Antibody Fv against an archaeal DUF2249 domain-containing protein, variant by variant

The target is a DUF2249 domain-containing protein from Archaea. Its sequence: MERLDVRGLPHPERPPLVMKKLQEHGELELIVEVEPKPLMAMLKEKGYVCESKFDGEKWIVRIRRA
The starting antibody Fv, VH then VL, numbered sequentially along each chain: VH: QVQLQQSGPELVRPGVSVKISCKGSGYNAKYSDSHWVKQSHAESLEWIGVIIPYNGKANYNQKFKDKATMTVDISSSTAYLELARLTSEDSAIYYCARYDPDDPSSDYWGQGTLVTVSS VL: DIVMTQTPKFLLVSAGDKVTITCKASQSIIIALTWYQQKPGQSPKLLIYYTDYRATGVPDRFTGSGYGTDFTFTISTVQAEDLAVYFCQQQNRSPYTFGGGTKVEIK

In silico complex, binder last:
Amino acid sequence: MERLDVRGLPHPERPPLVMKKLQEHGELELIVEVEPKPLMAMLKEKGYVCESKFDGEKWIVRIRRA
Amino acid sequence: QVQLQQSGPELVRPGVSVKISCKGSGYNAKYSDSHWVKQSHAESLEWIGVIIPYNGKANYNQKFKDKATMTVDISSSTAYLELARLTSEDSAIYYCARYDPDDPSSDYWGQGTLVTVSS
Amino acid sequence: DIVMTQTPKFLLVSAGDKVTITCKASQSIIIALTWYQQKPGQSPKLLIYYTDYRATGVPDRFTGSGYGTDFTFTISTVQAEDLAVYFCQQQNRSPYTFGGGTKVEIK
């Protein structure tokens, strides 16, 4: 699964980059500082399934086409 | 409720520096990117840069790299914009804006700080 | 830098008219387009983020669309309170450049 770590990236740049990676790979493991509920909501509207988990340090979001 | 309060107007002579503050409340400063925008007139907005409190990195519009210095004090929820070696071309209203990663459907802008550089 | 070309620069319309504003990016910004409203004497206010999502409290008459380089902002039935300058901004790649603005006046 393609992995993308966006911690420290300016927030406005994150959704376009995530969508580009999903178009290229169909699925994505996303690493972020804070659970990205608004981005997950946007992705669900576009037909993706998102699963998030905090590992004690960071949020990991696994994204795939439904 | 998120609120951003900027420091008051500045009237300065050419060649000096000014430092504008932007104090926020009602949000998590550690994760909120702070942006600065220059408005020279009603139809001219220019993005100066963003400072990211998570790693302390600033990303500048190259046009402003030798003019502007952005800093943030997370403990006081205050972002700063310092403008160096002012000329009349720096006369403008300067805005801070903050992006809340938990609520991108709302933005937060300061009231603006007028900087006037007079000879 | 990504150049944002915003048209028209000025609109004089009647209440109830449809307003259409266009922004063209010099290279693809995917969906990273934001629309702001700035009323006289006020700070900019977010209307639309990521091309077509309305900000909190923004009425349904404000809509956005587009992808890549061509973006459209629409006020379906303009009202007197919509008198403002409207700006687009791309946030895909630093520097996050603005369009030149559109002044909307209501006669």
Nothing here was measured at the bench: the structures and the effects on binding are all computed predictions.

The first variant is VL Tyr96Leu, in CDR-L3, and it is expected to be a weaker binder than the starting design, which stays the working design. Tyr96 hydrogen-bonds to target Glu13 and lies against it. Leucine has neither a hydroxyl nor a ring, so it can't make that hydrogen bond, which probably explains part of the loss. The model of this variant is too uncertain to say what Leu96 touches instead.

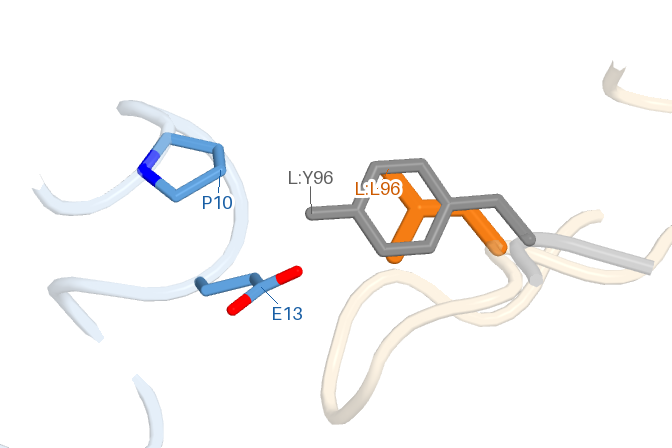
VL Tyr96Leu, with the old side chain in gray, the new one in orange, and target Pro10 and Glu13 in blue. In every panel, a dashed line is a polar contact in that particular model; the discussion ignores those that don't recur across predictions.

Next is VH Ile52Val, in CDR-H2. It is predicted to boost binding, and valine is carried forward. Ile52 sits against target Pro10. Val52 keeps that contact and adds target Gly8, while its neighbor VH Val50 also comes to rest on Pro10. Both side chains are nonpolar, so the likely difference is size: the smaller one seems to let this stretch of CDR-H2 settle closer to the target's Gly8-Pro10 loop.

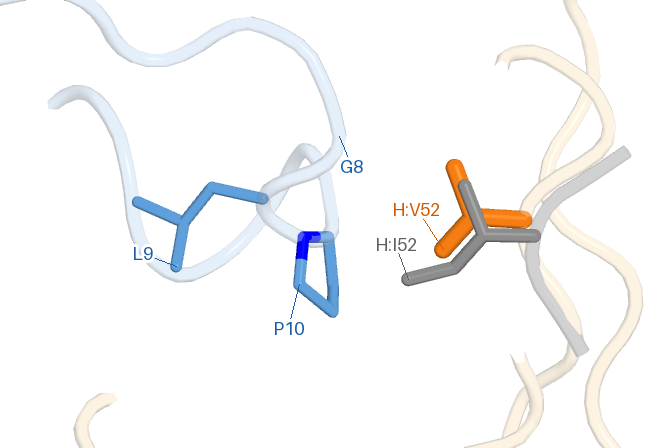
VH Ile52Val beside target Gly8, Leu9 and Pro10.

VL Asn92Val is a CDR-L3 substitution, and binding is predicted to stay about the same, so Asn92 remains. In the working design Asn92 only grazes target Glu13 and Pro16. Val92 makes a firmer nonpolar contact with Pro16 but no longer reaches Glu13. One small contact gained at the edge of the interface apparently isn't enough to matter.

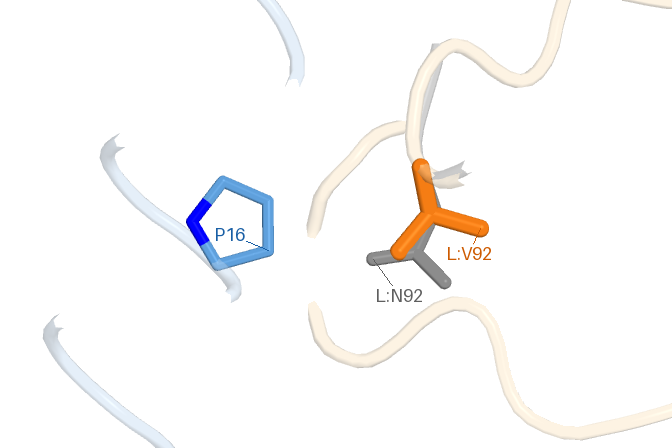
VL Asn92Val beside target Pro16.

With VH His35Ser, at the end of CDR-H1, the variant is expected to be a stronger binder, and serine joins the working design. The contacts don't explain this one. His35 has only a marginal touch on target Pro12, and Ser35 has no lasting contact with the target at all. The benefit may come from inside the antibody, since serine is much smaller than histidine, but nothing in the interface confirms that.

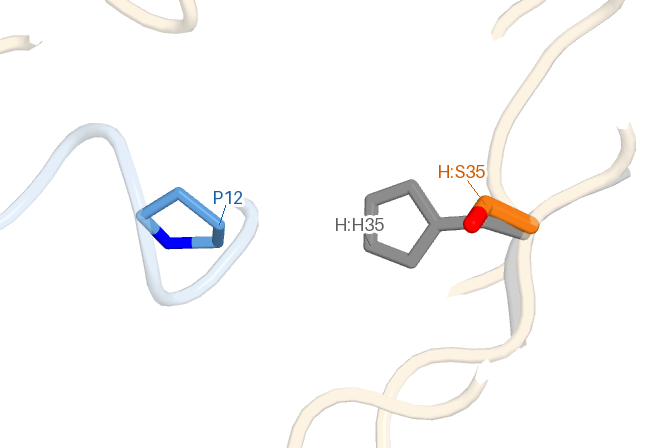
VH His35Ser beside target Pro12.

VH Pro101Asp changes the CDR-H3 loop, and it is predicted to diminish binding, so proline stays. Pro101 rests against target His11, and so does Asp101, which means the list of contacts hardly separates the two. What does change is the character of the side chain: a compact nonpolar group becomes a negatively charged one. That charge may be costly to bury here, though this is only an inference.

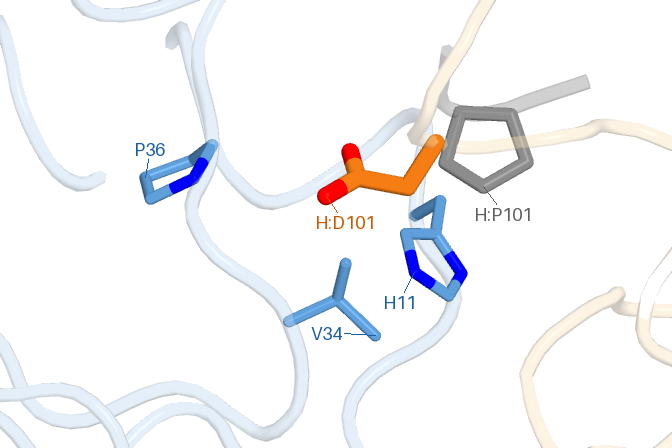
VH Pro101Asp beside target His11, Val34 and Pro36.

The next residue along CDR-H3 gives the variant VH Asp102Ile. It is expected to be a stronger binder, and isoleucine enters the working design. Asp102 makes only slight contact with target Val34 and Pro38. Ile102 sits squarely on Val34, and neighboring VH Pro101 now reaches Val34 too. Swapping a charged side chain for a greasy one beside nonpolar target residues is a sensible reason for the gain.

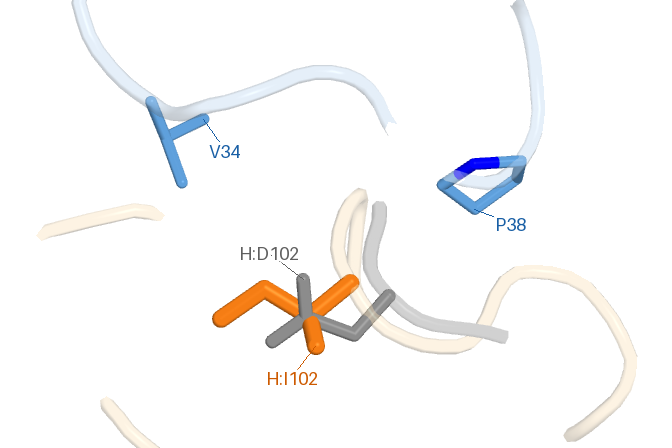
VH Asp102Ile beside target Val34 and Pro38.

Two substitutions come together in VH Pro101Asp + VL Ile31Thr, and this variant is expected to be a much weaker binder; the working design keeps both original residues. In CDR-H3, Asp101 still touches target His11 and forms a salt bridge with target Arg14, but it loses Val34 and brings its negative charge close to that of target Glu33. In CDR-L1, Ile31 rests on target Met19, while Thr31 holds no steady contact. VH Ile102 also loses Val34. Pro101Asp was already unfavorable alone in an earlier background, but this pair can't show how the damage divides.

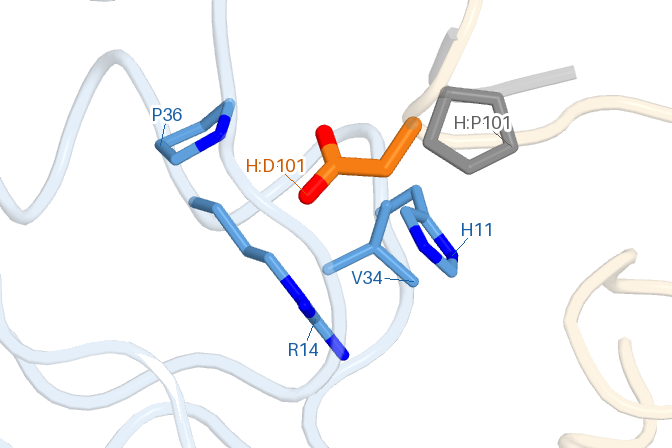
VH Pro101Asp from the paired variant, beside target His11, Arg14, Val34 and Pro36.

VL Tyr96Phe returns to the CDR-L3 position where leucine did poorly. Here predicted binding is about level with the working design, which keeps tyrosine. Phe96 loses the hydrogen bond to target Glu13 but lies against Pro10, Pro12 and Glu13. Nearby, VL Ser94 picks up hydrogen bonds to Glu13 through both its backbone and its side chain, and the VL Tyr50 side chain bonds to the backbone of Pro12. These new contacts plausibly make up for the missing hydroxyl.

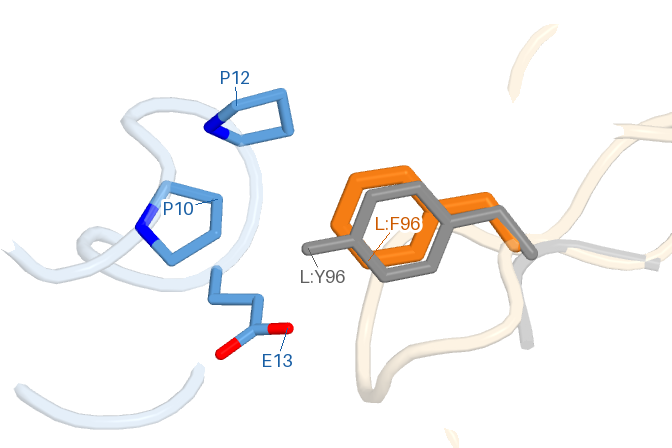
VL Tyr96Phe beside target Pro10, Pro12 and Glu13.

The variant VH Ile102Val trims the CDR-H3 isoleucine by one carbon, and no real change in binding is predicted, so Ile102 stays. Ile102 packs against target Val34, whereas Val102 touches Val34 and Pro38 only lightly. Even with the looser contact, the position remains nonpolar, which may be most of what it needs.

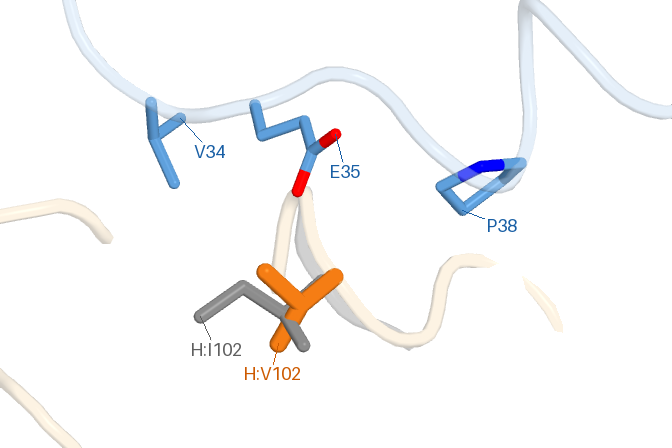
VH Ile102Val beside target Val34, Glu35 and Pro38.

VL Ile31Ser tests CDR-L1 position 31 with no other substitution, and it is predicted to diminish binding greatly; Ile31 is retained. Isoleucine's contact with target Met19 disappears, and Ser31 finds nothing steady to replace it. VL Tyr50 gains a contact with target Pro16, but in VH, Tyr99 loses Pro12 and Ile102 loses Val34. A small polar side chain is a poor partner for methionine, which fits the result.

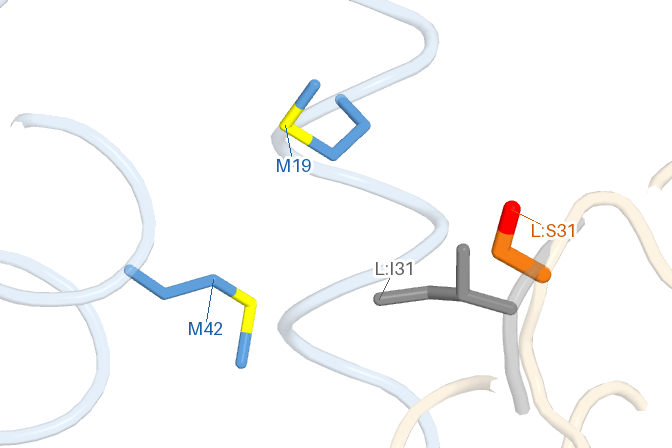
VL Ile31Ser beside target Met19 and Met42.

The pair VH Asn55Thr + VL Tyr53Phe is expected to be a far weaker binder, and neither substitution is kept. In CDR-H2, Asn55 and Thr55 both just brush target Gly8. In CDR-L2, Tyr53 packs on target Met42 and hydrogen-bonds to Glu45; Phe53 covers Ala41 and Met42 but has no hydroxyl for Glu45. VL Asp52 also ends up near Glu45, negative charge facing negative charge. In VH, Tyr54 loses Gly8 and Tyr99 loses Pro12. The lost hydrogen bond is a likely contributor, but the pair alone can't assign the blame.

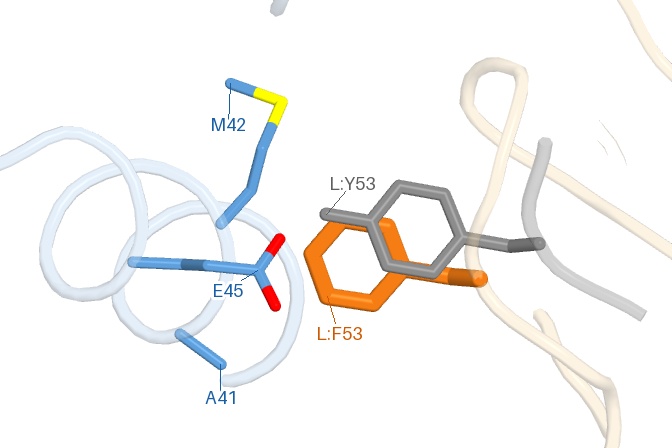
VL Tyr53Phe from the paired variant, beside target Ala41, Met42 and Glu45.

With VH Tyr31Gly, in CDR-H1, the variant is expected to be a weaker binder, so the tyrosine stays. Tyr31 covers target Glu33 and Val34. Glycine has no side chain to do this and makes only a faint contact with His11, while VH Pro101 loses its own contact with Val34. The simplest reading is that a large contact surface has been removed and nothing fills the space.

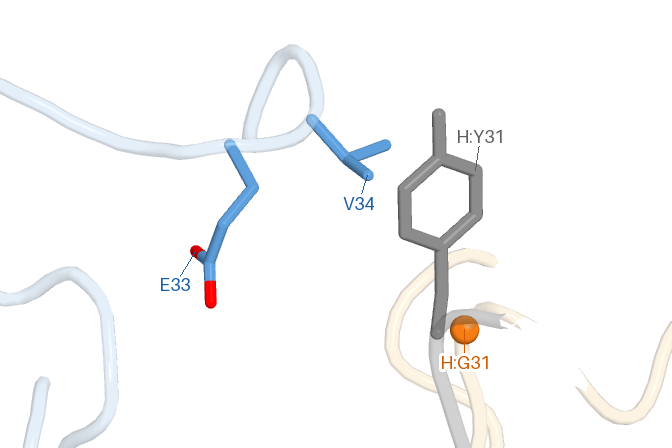
VH Tyr31Gly beside target Glu33 and Val34.

VH Pro104Asn, near the end of CDR-H3, is predicted to diminish binding, and proline is kept. Both Pro104 and Asn104 pack on target Pro38, so the direct contact survives. The recorded loss is elsewhere, where VH Tyr99 no longer touches target Pro12. Asparagine is polar and proline is not, which may make it a poorer match for Pro38, but the contacts leave the cause uncertain.

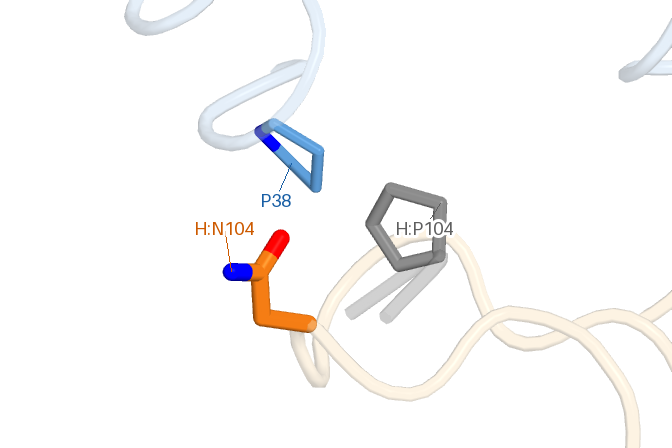
VH Pro104Asn beside target Pro38, with the old binder laid onto the new pose.

VL Tyr53Phe now appears alone, and it is expected to be a weaker binder than the working design, which keeps Tyr53. The ring still packs on target Met42 and also on Glu45, but the hydrogen bond to Glu45 is gone, and VH Tyr99 again loses Pro12. Since the substitution removes just a hydroxyl, that bond is the likeliest loss. The drop is smaller than for the pair with VH Asn55Thr, a substitution that has no test of its own.

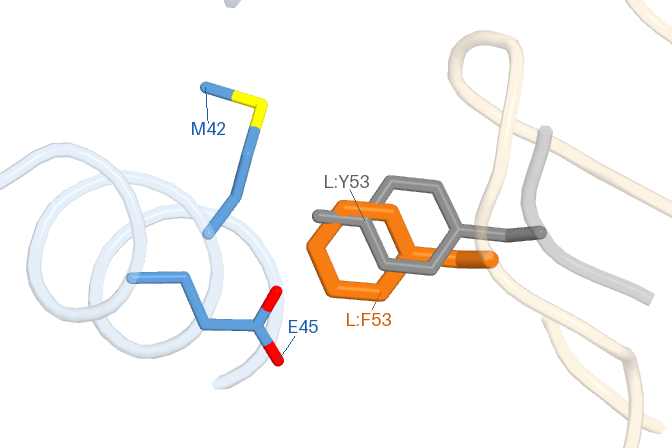
VL Tyr53Phe beside target Met42 and Glu45.

VH Val52Asp revisits the CDR-H2 position where valine replaced isoleucine. This variant is expected to be a far weaker binder, and Val52 stays. Valine packs on target Gly8 and Pro10; for Asp52 the modeled placement is too unsure to list contacts. A negative charge has little to offer a nonpolar proline, which is a reasonable explanation for the predicted loss.

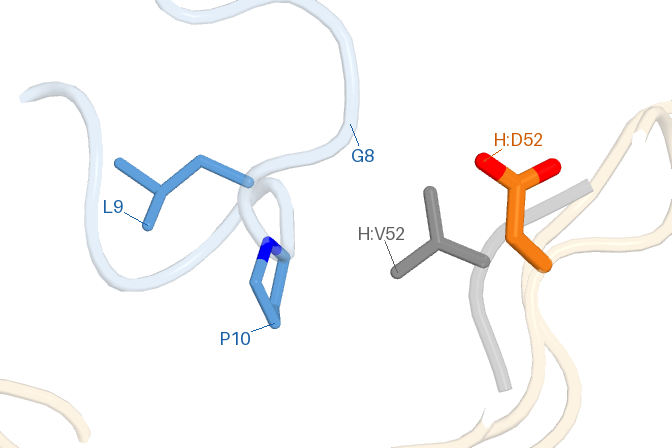
VH Val52Asp beside target Gly8, Leu9 and Pro10, with the variant laid onto the earlier design's pose.

VL Ile31Phe + Ser94Thr combines a CDR-L1 and a CDR-L3 substitution. It is predicted to boost binding, and both are adopted. Ile31 rests on target Met19 alone, whereas Phe31 spreads across Pro15, Pro16, Met19 and Met42. Ser94 and Thr94 each make only a slight contact with Glu13. The VL Tyr50 side chain also gains a hydrogen bond to the backbone of Pro12. The wider nonpolar contact of Phe31 is the more visible change, but the two substitutions aren't separated, so the credit stays shared.

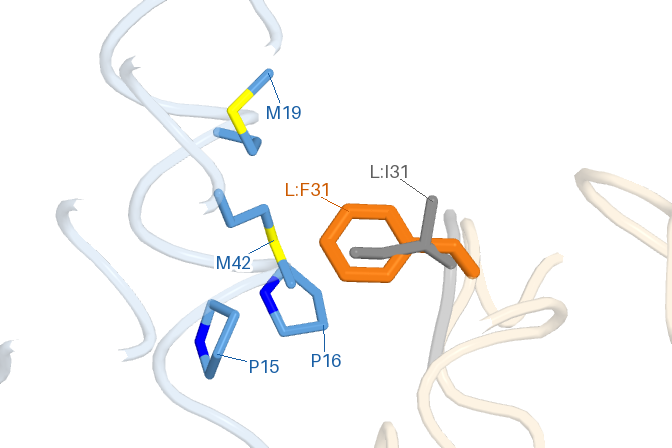
VL Ile31Phe beside target Pro15, Pro16, Met19 and Met42.

That last variant is the best design overall, and it is predicted to bind far better than the starting one. It carries VH His35Ser, Ile52Val and Asp102Ile, plus VL Ile31Phe and Ser94Thr.
The best design, VH then VL: VH: QVQLQQSGPELVRPGVSVKISCKGSGYNAKYSDSSWVKQSHAESLEWIGVIVPYNGKANYNQKFKDKATMTVDISSSTAYLELARLTSEDSAIYYCARYDPIDPSSDYWGQGTLVTVSS VL: DIVMTQTPKFLLVSAGDKVTITCKASQSIIFALTWYQQKPGQSPKLLIYYTDYRATGVPDRFTGSGYGTDFTFTISTVQAEDLAVYFCQQQNRTPYTFGGGTKVEIK

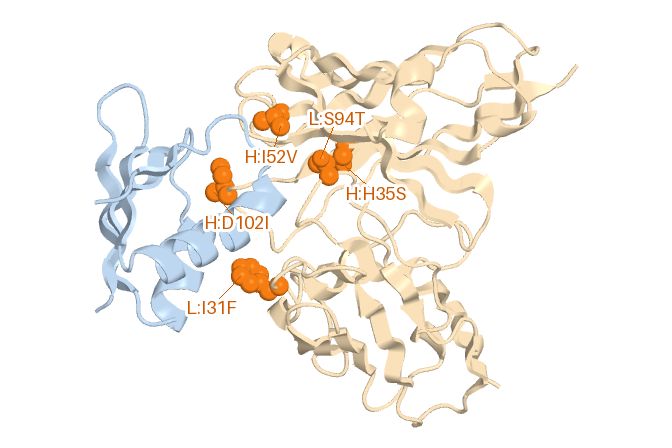
The whole complex of the best design, target in pale blue and binder in pale orange, with the side chains that differ from the start as orange spheres.

So what does this target want from a binder? The predictions favor nonpolar side chains over its prolines, Val34 and its methionines, with a few well-placed polar groups at the edges. At VH 52, facing Gly8 and Pro10, a small branched nonpolar residue does best: valine beats isoleucine, and aspartate does very badly. At VH 102, beside Val34, isoleucine and valine are about equal, and both look like better choices than the original aspartate. Keep proline at VH 101 and 104, where aspartate and asparagine respectively are predicted to cost binding, and keep a large side chain such as tyrosine at VH 31 to cover Glu33 and Val34.

In VL, position 31 needs nonpolar bulk to reach Met19 and its neighbors. Serine alone is heavily penalized there, and threonine fares badly in a pair. Phenylalanine looks best, though it was only tried alongside Ser94Thr. Position 96 favors an aromatic ring near Glu13, with tyrosine and phenylalanine about equal and leucine worse. Position 53 is different: the ring isn't enough, and tyrosine's hydroxyl appears to matter for Glu45.

VH Asp33, Tyr54 and Tyr99 and VL Tyr50 also make contacts in the best design, but none was substituted, so their importance is only suggested. The main things to avoid are negative charge at VH 52, 101 and 102, and small polar residues at VL 31. VH His35Ser is a reminder that a predicted gain can come without any visible new contact with the target.